# Mutating a nanobody against a phosphatase-like domain

A methionine sits in a loop of this target, between a cysteine and a serine, offering a flexible, oily side chain in largely polar company. The target is the phosphatase-like domain of a beta-lactamase hydrolase-like protein from Gammaproteobacteria, and the binder is a nanobody (VHH) of 112 residues.

Target: MSLSIPNLLFVEPNHYAGGYVSPEALEQVKAAGITHVIDMLPDNEHGGFDEAGLAGELGLFYAHLPILGGHDLSRDNAEALDRLLAEAGDSKVLVHCMSGNRVGALFALRAHWVQGLPAVEALQVGRRYGLTKLEPLVIQLIGL

Starting nanobody: EVQLVESGGGLVQAGGSLRLSCVASGISDNIDGMAWYRQPPGNERDWVATIAGSKIFYADSVKGRFTVSRDNAKNTLYLQMNSLEPEDTATYYCWDEDYMIWGQGTLVTVSS

Computed backbone of the complex, before any changes:
């Protein structure tokens, strides 16, 4: 089943990382067997769409973890992401922002600060989750 | 260093059209993860439209009237605004998610 989500990546065994989720895409997310959505868009990036509301109607677990700027690429938010993923367990989880780049960045930070991977390995984790142009900022944050 | 420079704003009568440009300097990649926002006088900055991957997304208030396009050779994001209404009066900003930077803005004033 294809999902109409830009820059979508599948990271084994159960994570999806991508960009903007439209109402149509959220319906597809449910149909694809994804049960958890972690939304990294600040409130003003939804264009009037009530993503949380529709997710609730569809029976999806929804969490809002807004990443607006560099201050939000923080240890606290990496820990929050880790908690949300742990709560989902083996369930299929979609983590999304606008283009996917913020998702990749936070996964790199989680890998280094929370999971304890060496910085070079953590950067590669971020790349698998969509890290591209935010990579220089991540490099700065993890001390490479 | 990465910079975003908007242009094309001005005074236009209701029903008219304007085309805004956002030139991104210091970026070597294709235009992706970029957006237009607007800030009406005395209000907060609101999302207008985004280009991400091969898709373009619009806020409900501008669907059908505004069109985003890109020219990767010129590192330029465009916003074509048609059927302008006085409620479209705002400073329009270009935003790049990947570098988390804003342009300086360009003022659009729509008179009745």
């Amino acid at each position: 089943m294809s999902l109409s989500i830009p820059n979508l990546l599948f990271v084994e065994p159960n994570h999806y990382a991508g960009g903007y989720v439209s109402p149509e895409a959220l319906e597809q997310v449910k149909a694809a067997g994804i049960t958890h959505v972690i939304d990294m868009l600040p409130d003003n990036e939804h264009g009037g769409f009530d993503e949380a509301g529709l997710a609730g109607e569809l029976g999806l677990f929804y969490a809002h973890l807004p990443i607006l700027g560099g201050h939000d690429l923080s240890r606290d938010n990496a820990e929050a992401l880790d908690r949300l993923l742990a709560e989902a367990g083996d369930s299929k989880v979609l983590v999304h922002c606008m283009s996917g780049n913020r998702v990749g960045a936070l996964f790199a930070l989680r890998a280094h600060w929370v999971q304890g991977l060496p910085a070079v390995e953590a950067l590669q984790v971020g790349r698998r989750y969509g890290l591209t142009k935010l990579e220089p900022l991540v490099i700065q944050l993890i001390g490479l | 260093e990465v910079q975003l420079v908007e242009s094309g704003g001005g005074l236009v009568q209701a029903g008219g059209s304007l085309r805004l440009s956002c030139v991104a300097s210091g970026i070597s990649d294709n235009i992706d993860g970029m957006a237009w926002y607007r800030q009406p006088p005395g209000n907060e900055r609101d999302w207008v439209a985004t280009i991400a991957g091969s898709k373009i997304f619009y806020a409900d208030s501008v669907k059908g009237r505004f069109t985003v396009s890109r020219d990767n050779a010129k590192n330029t994001l465009y916003l074509q605004m048609n059927s302008l209404e006085p409620e479209d009066t705002a400073t329009y900003y270009c935003w790049d998610e990947d570098y988390m930077i804003w342009g300086q803005g360009t003022l659009v004033t729509v008179s009745s």

All complexes here are computer models, and every outcome is a prediction drawn from them, never a measurement. Numbering runs sequentially along each chain, not by an antibody scheme. Mutations are always in the binder, and each variant is built on and compared with the best design so far, called the parent. The first parent is the starting nanobody, which has no reliably modelled position on the target.

## G33→R

The G33→R variant looks like a worse binder than the parent in the prediction. It puts a long, positive side chain into CDR1 where there was none. Neither design docks convincingly, so contacts cannot explain the decline. G33 stays.

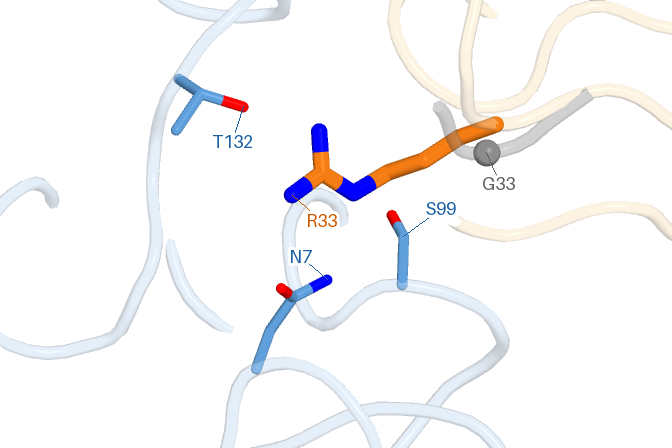
Close-up of G33→R with target N7, S99 and T132, using gray for the old side chain, orange for the new one and blue for the target. Throughout, dashed lines are the polar contacts of just the one model drawn; the text goes by what most predictions agree on, which may be fewer bonds.

## D29→G

The D29→G change seems to do essentially nothing to predicted binding. Glycine removes a negative charge from CDR1 and frees the backbone, but the binder's placement remains uncertain. The parent is kept.

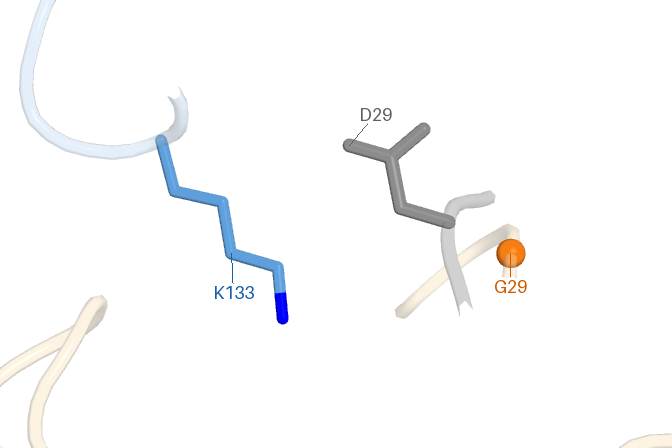
Close-up of D29→G with target K133.

## I27→V/T50→H

I27→V/T50→H leaves predicted binding about unchanged. One mutation trims a hydrophobic side chain in CDR1, and the other adds a polar ring in CDR2. There is still no dependable interface to interpret, and neither is carried forward.

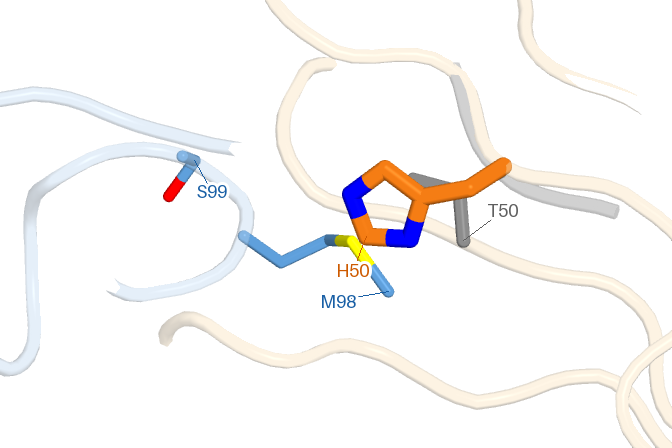
Close-up of T50→H with target M98 and S99.

## A52→I

According to the prediction, the A52→I variant binds the target far better than the parent. A well-defined complex appears, in which this CDR2 isoleucine rests against target P6, M98 and S99. Proline and methionine offer nonpolar surfaces, and isoleucine probably covers them in a way that alanine's lone methyl group cannot. This variant becomes the parent.

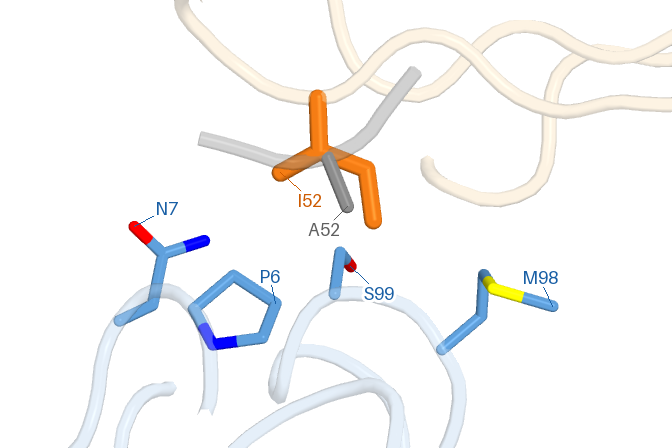
Close-up of A52→I with target P6, N7, M98 and S99.

## I52→K

The binder bearing I52→K is predicted to engage the target far less tightly than the parent does. The contacts with target P6, M98 and S99 vanish along with any credible docking. Lysine has ample reach, but its charged tip is presumably costly to bury in this mostly nonpolar spot. I52 stays.

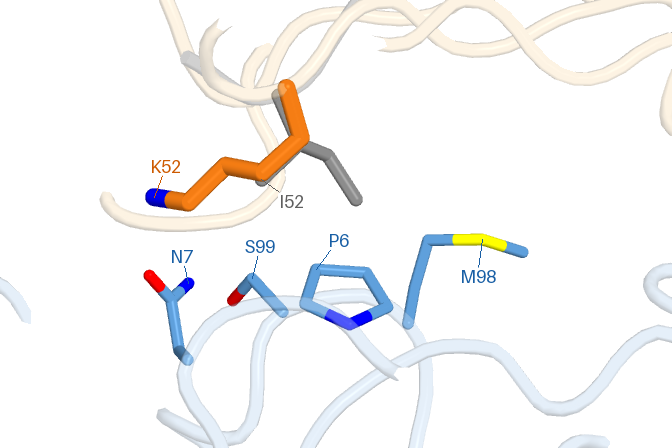
Close-up of I52→K with target P6, N7, M98 and S99.

## N30→R/D32→E/D98→N/M100→R

Here's my read on N30→R/D32→E/D98→N/M100→R: probably a loss in predicted affinity. In CDR1, positions 30 and 32 give up their faint contact with target K133. In CDR3, D98 has a salt bridge to target K133 and a hydrogen bond to target N101; neutral asparagine still touches the lysine but makes neither bond.

Binder M100 lies against target G69, L73, R102 and L134. Its arginine replacement keeps the L134 contact and hydrogen-bonds to the backbone of target L68, but brings positive charge close to target R102. Binder I52 and E97 also lose interactions with target S99. Poorer charge matching is a plausible cause, though no single mutation can be blamed. The parent stands.

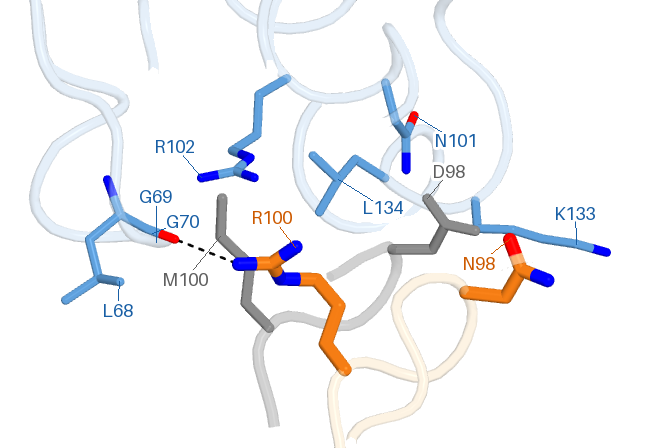
Close-up of M100→R and D98→N with target L68, G69, G70, N101, R102, K133 and L134.

## T50→S/K55→Y

The T50→S/K55→Y variant looks like a better binder than the parent in the model. Both positions are in CDR2. Serine 50 touches target M98 just as threonine did. Whereas K55 has no consistent partner, tyrosine lies along target S4, I5 and P6, near the N-terminus. A broad ring suits such a stretch and may account for the gain, although the mutations are not tested separately. Both enter the new parent.

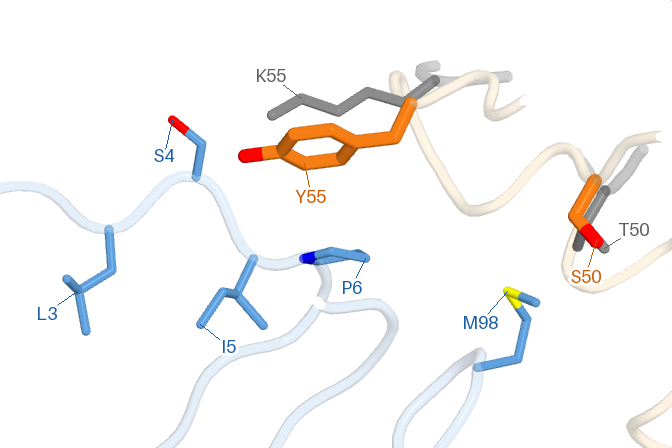
Close-up of K55→Y and T50→S with target L3, S4, I5, P6 and M98.

## N30→G/I31→L/S50→T/Y55→N

The N30→G/I31→L/S50→T/Y55→N change seems to hurt predicted binding. CDR1 positions 30 and 31 have no lasting hold on the target before or after, and position 50 keeps its contact with target M98. The visible difference is at 55, where the small, polar asparagine only grazes target P6 and leaves S4 and I5 behind. Losing the ring is the likeliest explanation, and the parent is retained.

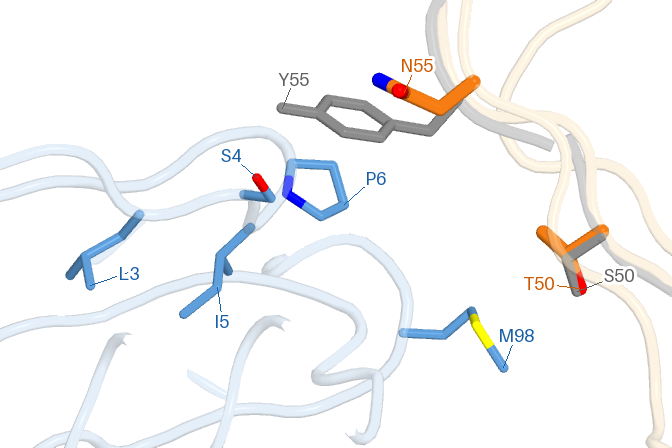
Close-up of Y55→N and S50→T with target L3, S4, I5, P6 and M98.

## S50→Y/I52→V/F57→S/E97→K

S50→Y/I52→V/F57→S/E97→K greatly weakens predicted binding, and the model no longer settles on a complex. In CDR2, the mutations add bulk beside target M98, shorten the isoleucine and remove the phenyl ring that meets target P6 and Y20.

In the parent's CDR3, E97 hydrogen-bonds to target S99 and forms a salt bridge with target R102, despite lying near the like-charged target E45. A lysine there might be repelled by R102, but any of the four mutations could contribute. None is kept.

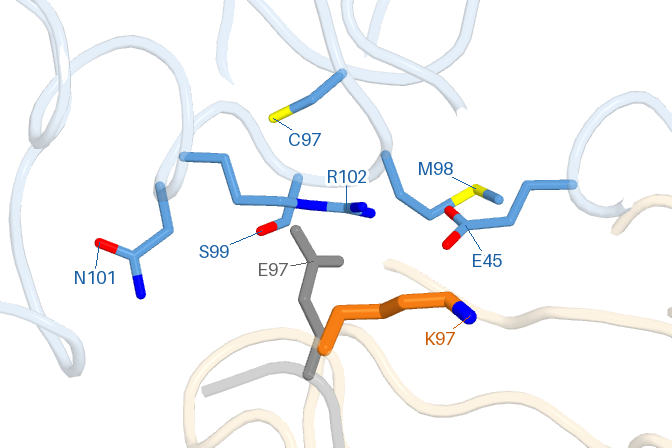
Close-up of E97→K with target E45, C97, M98, S99, N101 and R102.

## M100→S

According to the prediction, the M100→S variant binds far worse than the parent. The CDR3 methionine spans target G69, R102 and L134, while serine only brushes L134. A new contact between binder framework residue Y37 and target E45 does not make up the difference. With the loop seated this way, the long side chain appears to fill space that serine leaves empty. The parent keeps M100.

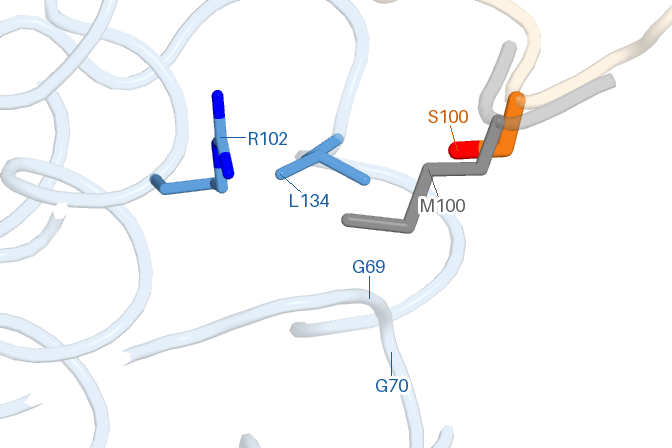
Close-up of M100→S with target G69, G70, R102 and L134.

## D29→A/S50→G/Y55→N/F57→M

The binder bearing D29→A/S50→G/Y55→N/F57→M is expected to engage the target far less tightly than the parent does. Alanine 29 cannot form the salt bridge that D29 makes to target K133 in this parent. In CDR2, glycine 50 lets go of target M98, asparagine 55 hardly reaches target P6, and methionine 57 keeps target Y20 but loses P6.

Binder W47 also parts from target Y20 and H46, while binder D32 gains a backbone hydrogen bond to target K133. The losses probably add up, and the variant is dropped.

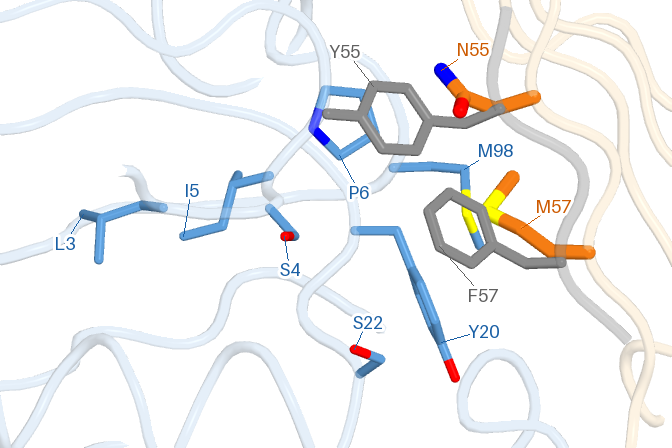
Close-up of F57→M and Y55→N with target L3, S4, I5, P6, Y20, S22 and M98.

## S50→P/Y55→S

My read on S50→P/Y55→S is a probable large loss in predicted affinity. The parent's contacts with target M98 and the S4 to P6 stretch give way to an uncertain placement. Proline may distort the strand at the base of CDR2, and serine offers little of tyrosine's surface; either could be responsible. The parent is unchanged.

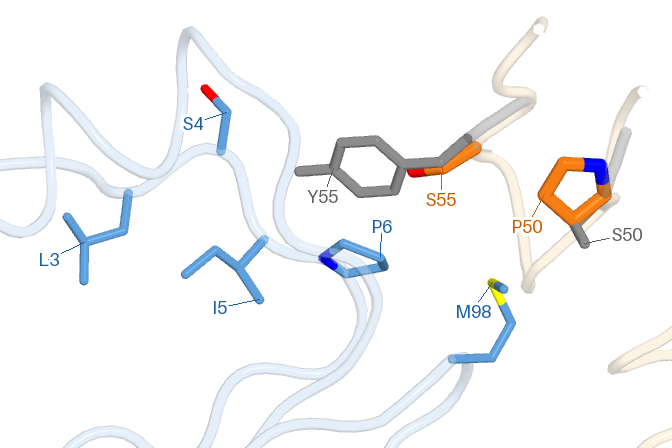
Close-up of Y55→S and S50→P with target L3, S4, I5, P6 and M98.

## F57→L

The F57→L variant looks like a much worse binder than the parent in the prediction. Leucine still meets target Y20 but no longer reaches target P6. Binder S50 also loses target M98, while binder Y37 picks up target E45. Since both side chains are hydrophobic, this single mutation suggests that shape matters: a flat ring may fit beside Y20 better than a branched chain. F57 stays.

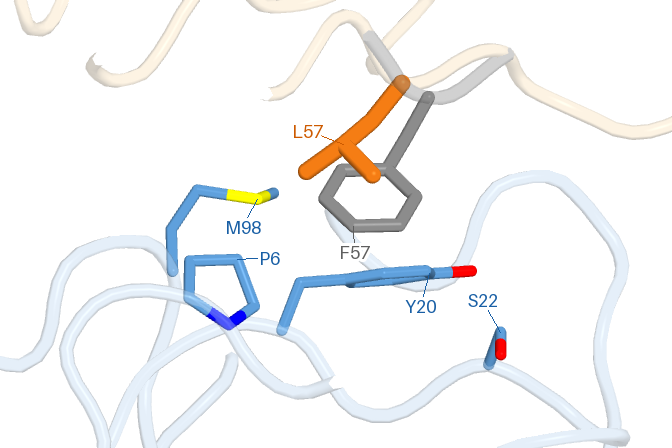
Close-up of F57→L with target P6, Y20, S22 and M98.

## Y55→L/F57→W

The Y55→L/F57→W change seems to hurt predicted binding badly. These CDR2 positions together cover target S4, I5, P6 and Y20 in the parent, but the variant has no trustworthy docking. Leucine may cover too little, or tryptophan may be too bulky. Hydrophobic character alone appears insufficient, and neither mutation is adopted.

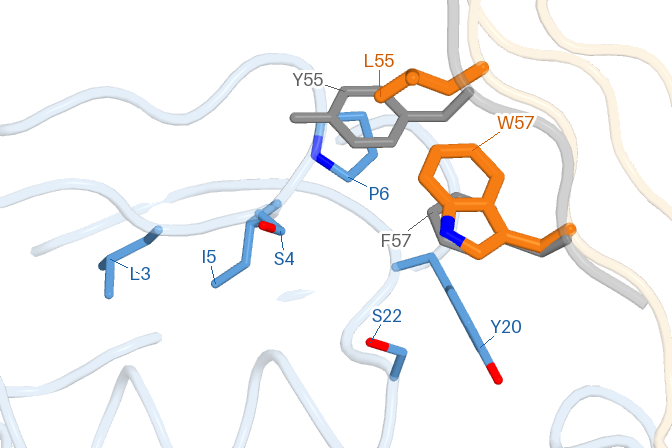
Close-up of F57→W and Y55→L with target L3, S4, I5, P6, Y20 and S22.

## I52→P

I52→P leaves predicted binding roughly unchanged. Proline touches the same target residues as isoleucine, P6, M98 and S99, so its compact nonpolar ring seems to do the same job. In CDR1, D29 gains contact with target K133 and N30 gains hydrogen bonds to it, with no clear net benefit. The parent keeps I52.

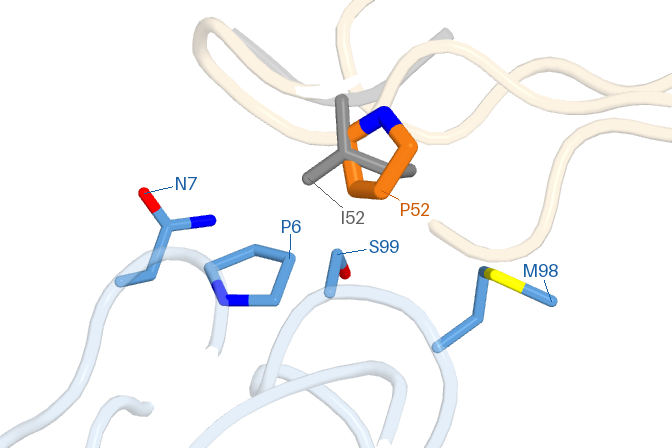
Close-up of I52→P with target P6, N7, M98 and S99.

## F57→Y/E97→P/Y99→F/M100→S

According to the prediction, the F57→Y/E97→P/Y99→F/M100→S variant binds better than the parent, and the nanobody shifts on the target. Tyrosine 57 keeps a ring against target Y20, though not against P6. In CDR3, proline 97 exchanges glutamate's bonds to target S99 and R102 for contact with target M98, and removes a negative charge near target E45. Phenylalanine 99 adds target L134 to the K133 contact that tyrosine made. Serine 100 meets target L68 in place of methionine's G69, R102 and L134.

Binder N30 gains a hydrogen bond to target T132 and contact with K133, and binder D32 hydrogen-bonds to target N7. Binder R45 and W47 lose their hydrogen bonds to target N44, and W47 leaves target Y20.

M100→S is very costly alone, yet here it is part of a gain, perhaps because F99 now covers target L134 in the shifted complex. No one mutation can take the credit, and all four are carried forward.

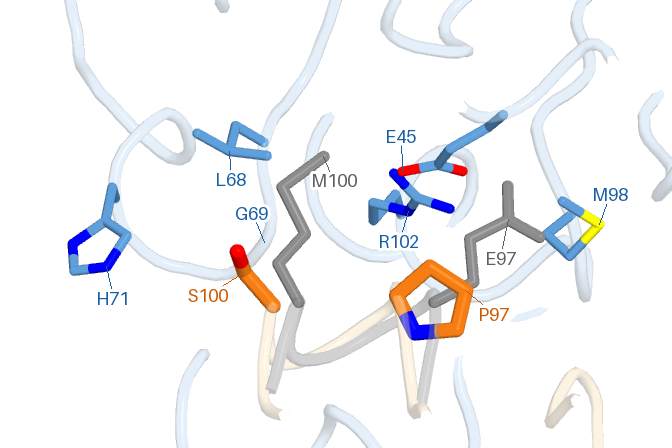
Close-up of E97→P and M100→S, with the old binder laid onto the new pose and target E45, L68, G69, H71, M98 and R102 drawn.

## The final design

This last variant is the best overall. It carries T50→S/A52→I/K55→Y/F57→Y/E97→P/Y99→F/M100→S, has a confidently modelled interface and is predicted to bind far better than the starting nanobody.

Final nanobody: EVQLVESGGGLVQAGGSLRLSCVASGISDNIDGMAWYRQPPGNERDWVASIIGSYIYYADSVKGRFTVSRDNAKNTLYLQMNSLEPEDTATYYCWDPDFSIWGQGTLVTVSS

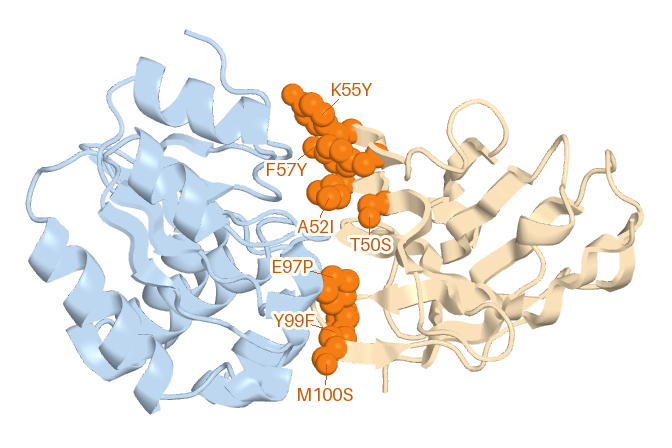
The whole final complex, with the target pale blue, the binder pale orange and the side chains that differ from the start as orange spheres.

## What this target wants from a binder

The predictions favor a CDR2 that covers target P6, Y20 and M98 with well-fitting nonpolar surface. Binder position 52 does best with isoleucine or proline. Position 55 favors tyrosine against target S4 and P6, and position 57 favors phenylalanine or tyrosine beside target Y20. Serine and threonine both fit at 50.

In CDR3, they favor acidic side chains facing the target's positive charges: binder D96 pairs with target K133, and D98 with both R102 and K133. Around these, binder W95 meets target E45, P97 meets target M98, and F99 covers target K133 and L134. In CDR1, the polar N30 and D32 supply hydrogen bonds to target T132, N7 and K133. Most of these roles are inferred from contacts rather than isolated mutations.

The models argue against lysine at binder position 52 and leucine at 57 and, less directly, against losing the ring at 55 or placing positive charge near target R102. They also disfavor shortening M100 on its own, since serine there is favored only together with the mutations that accompany the shifted complex.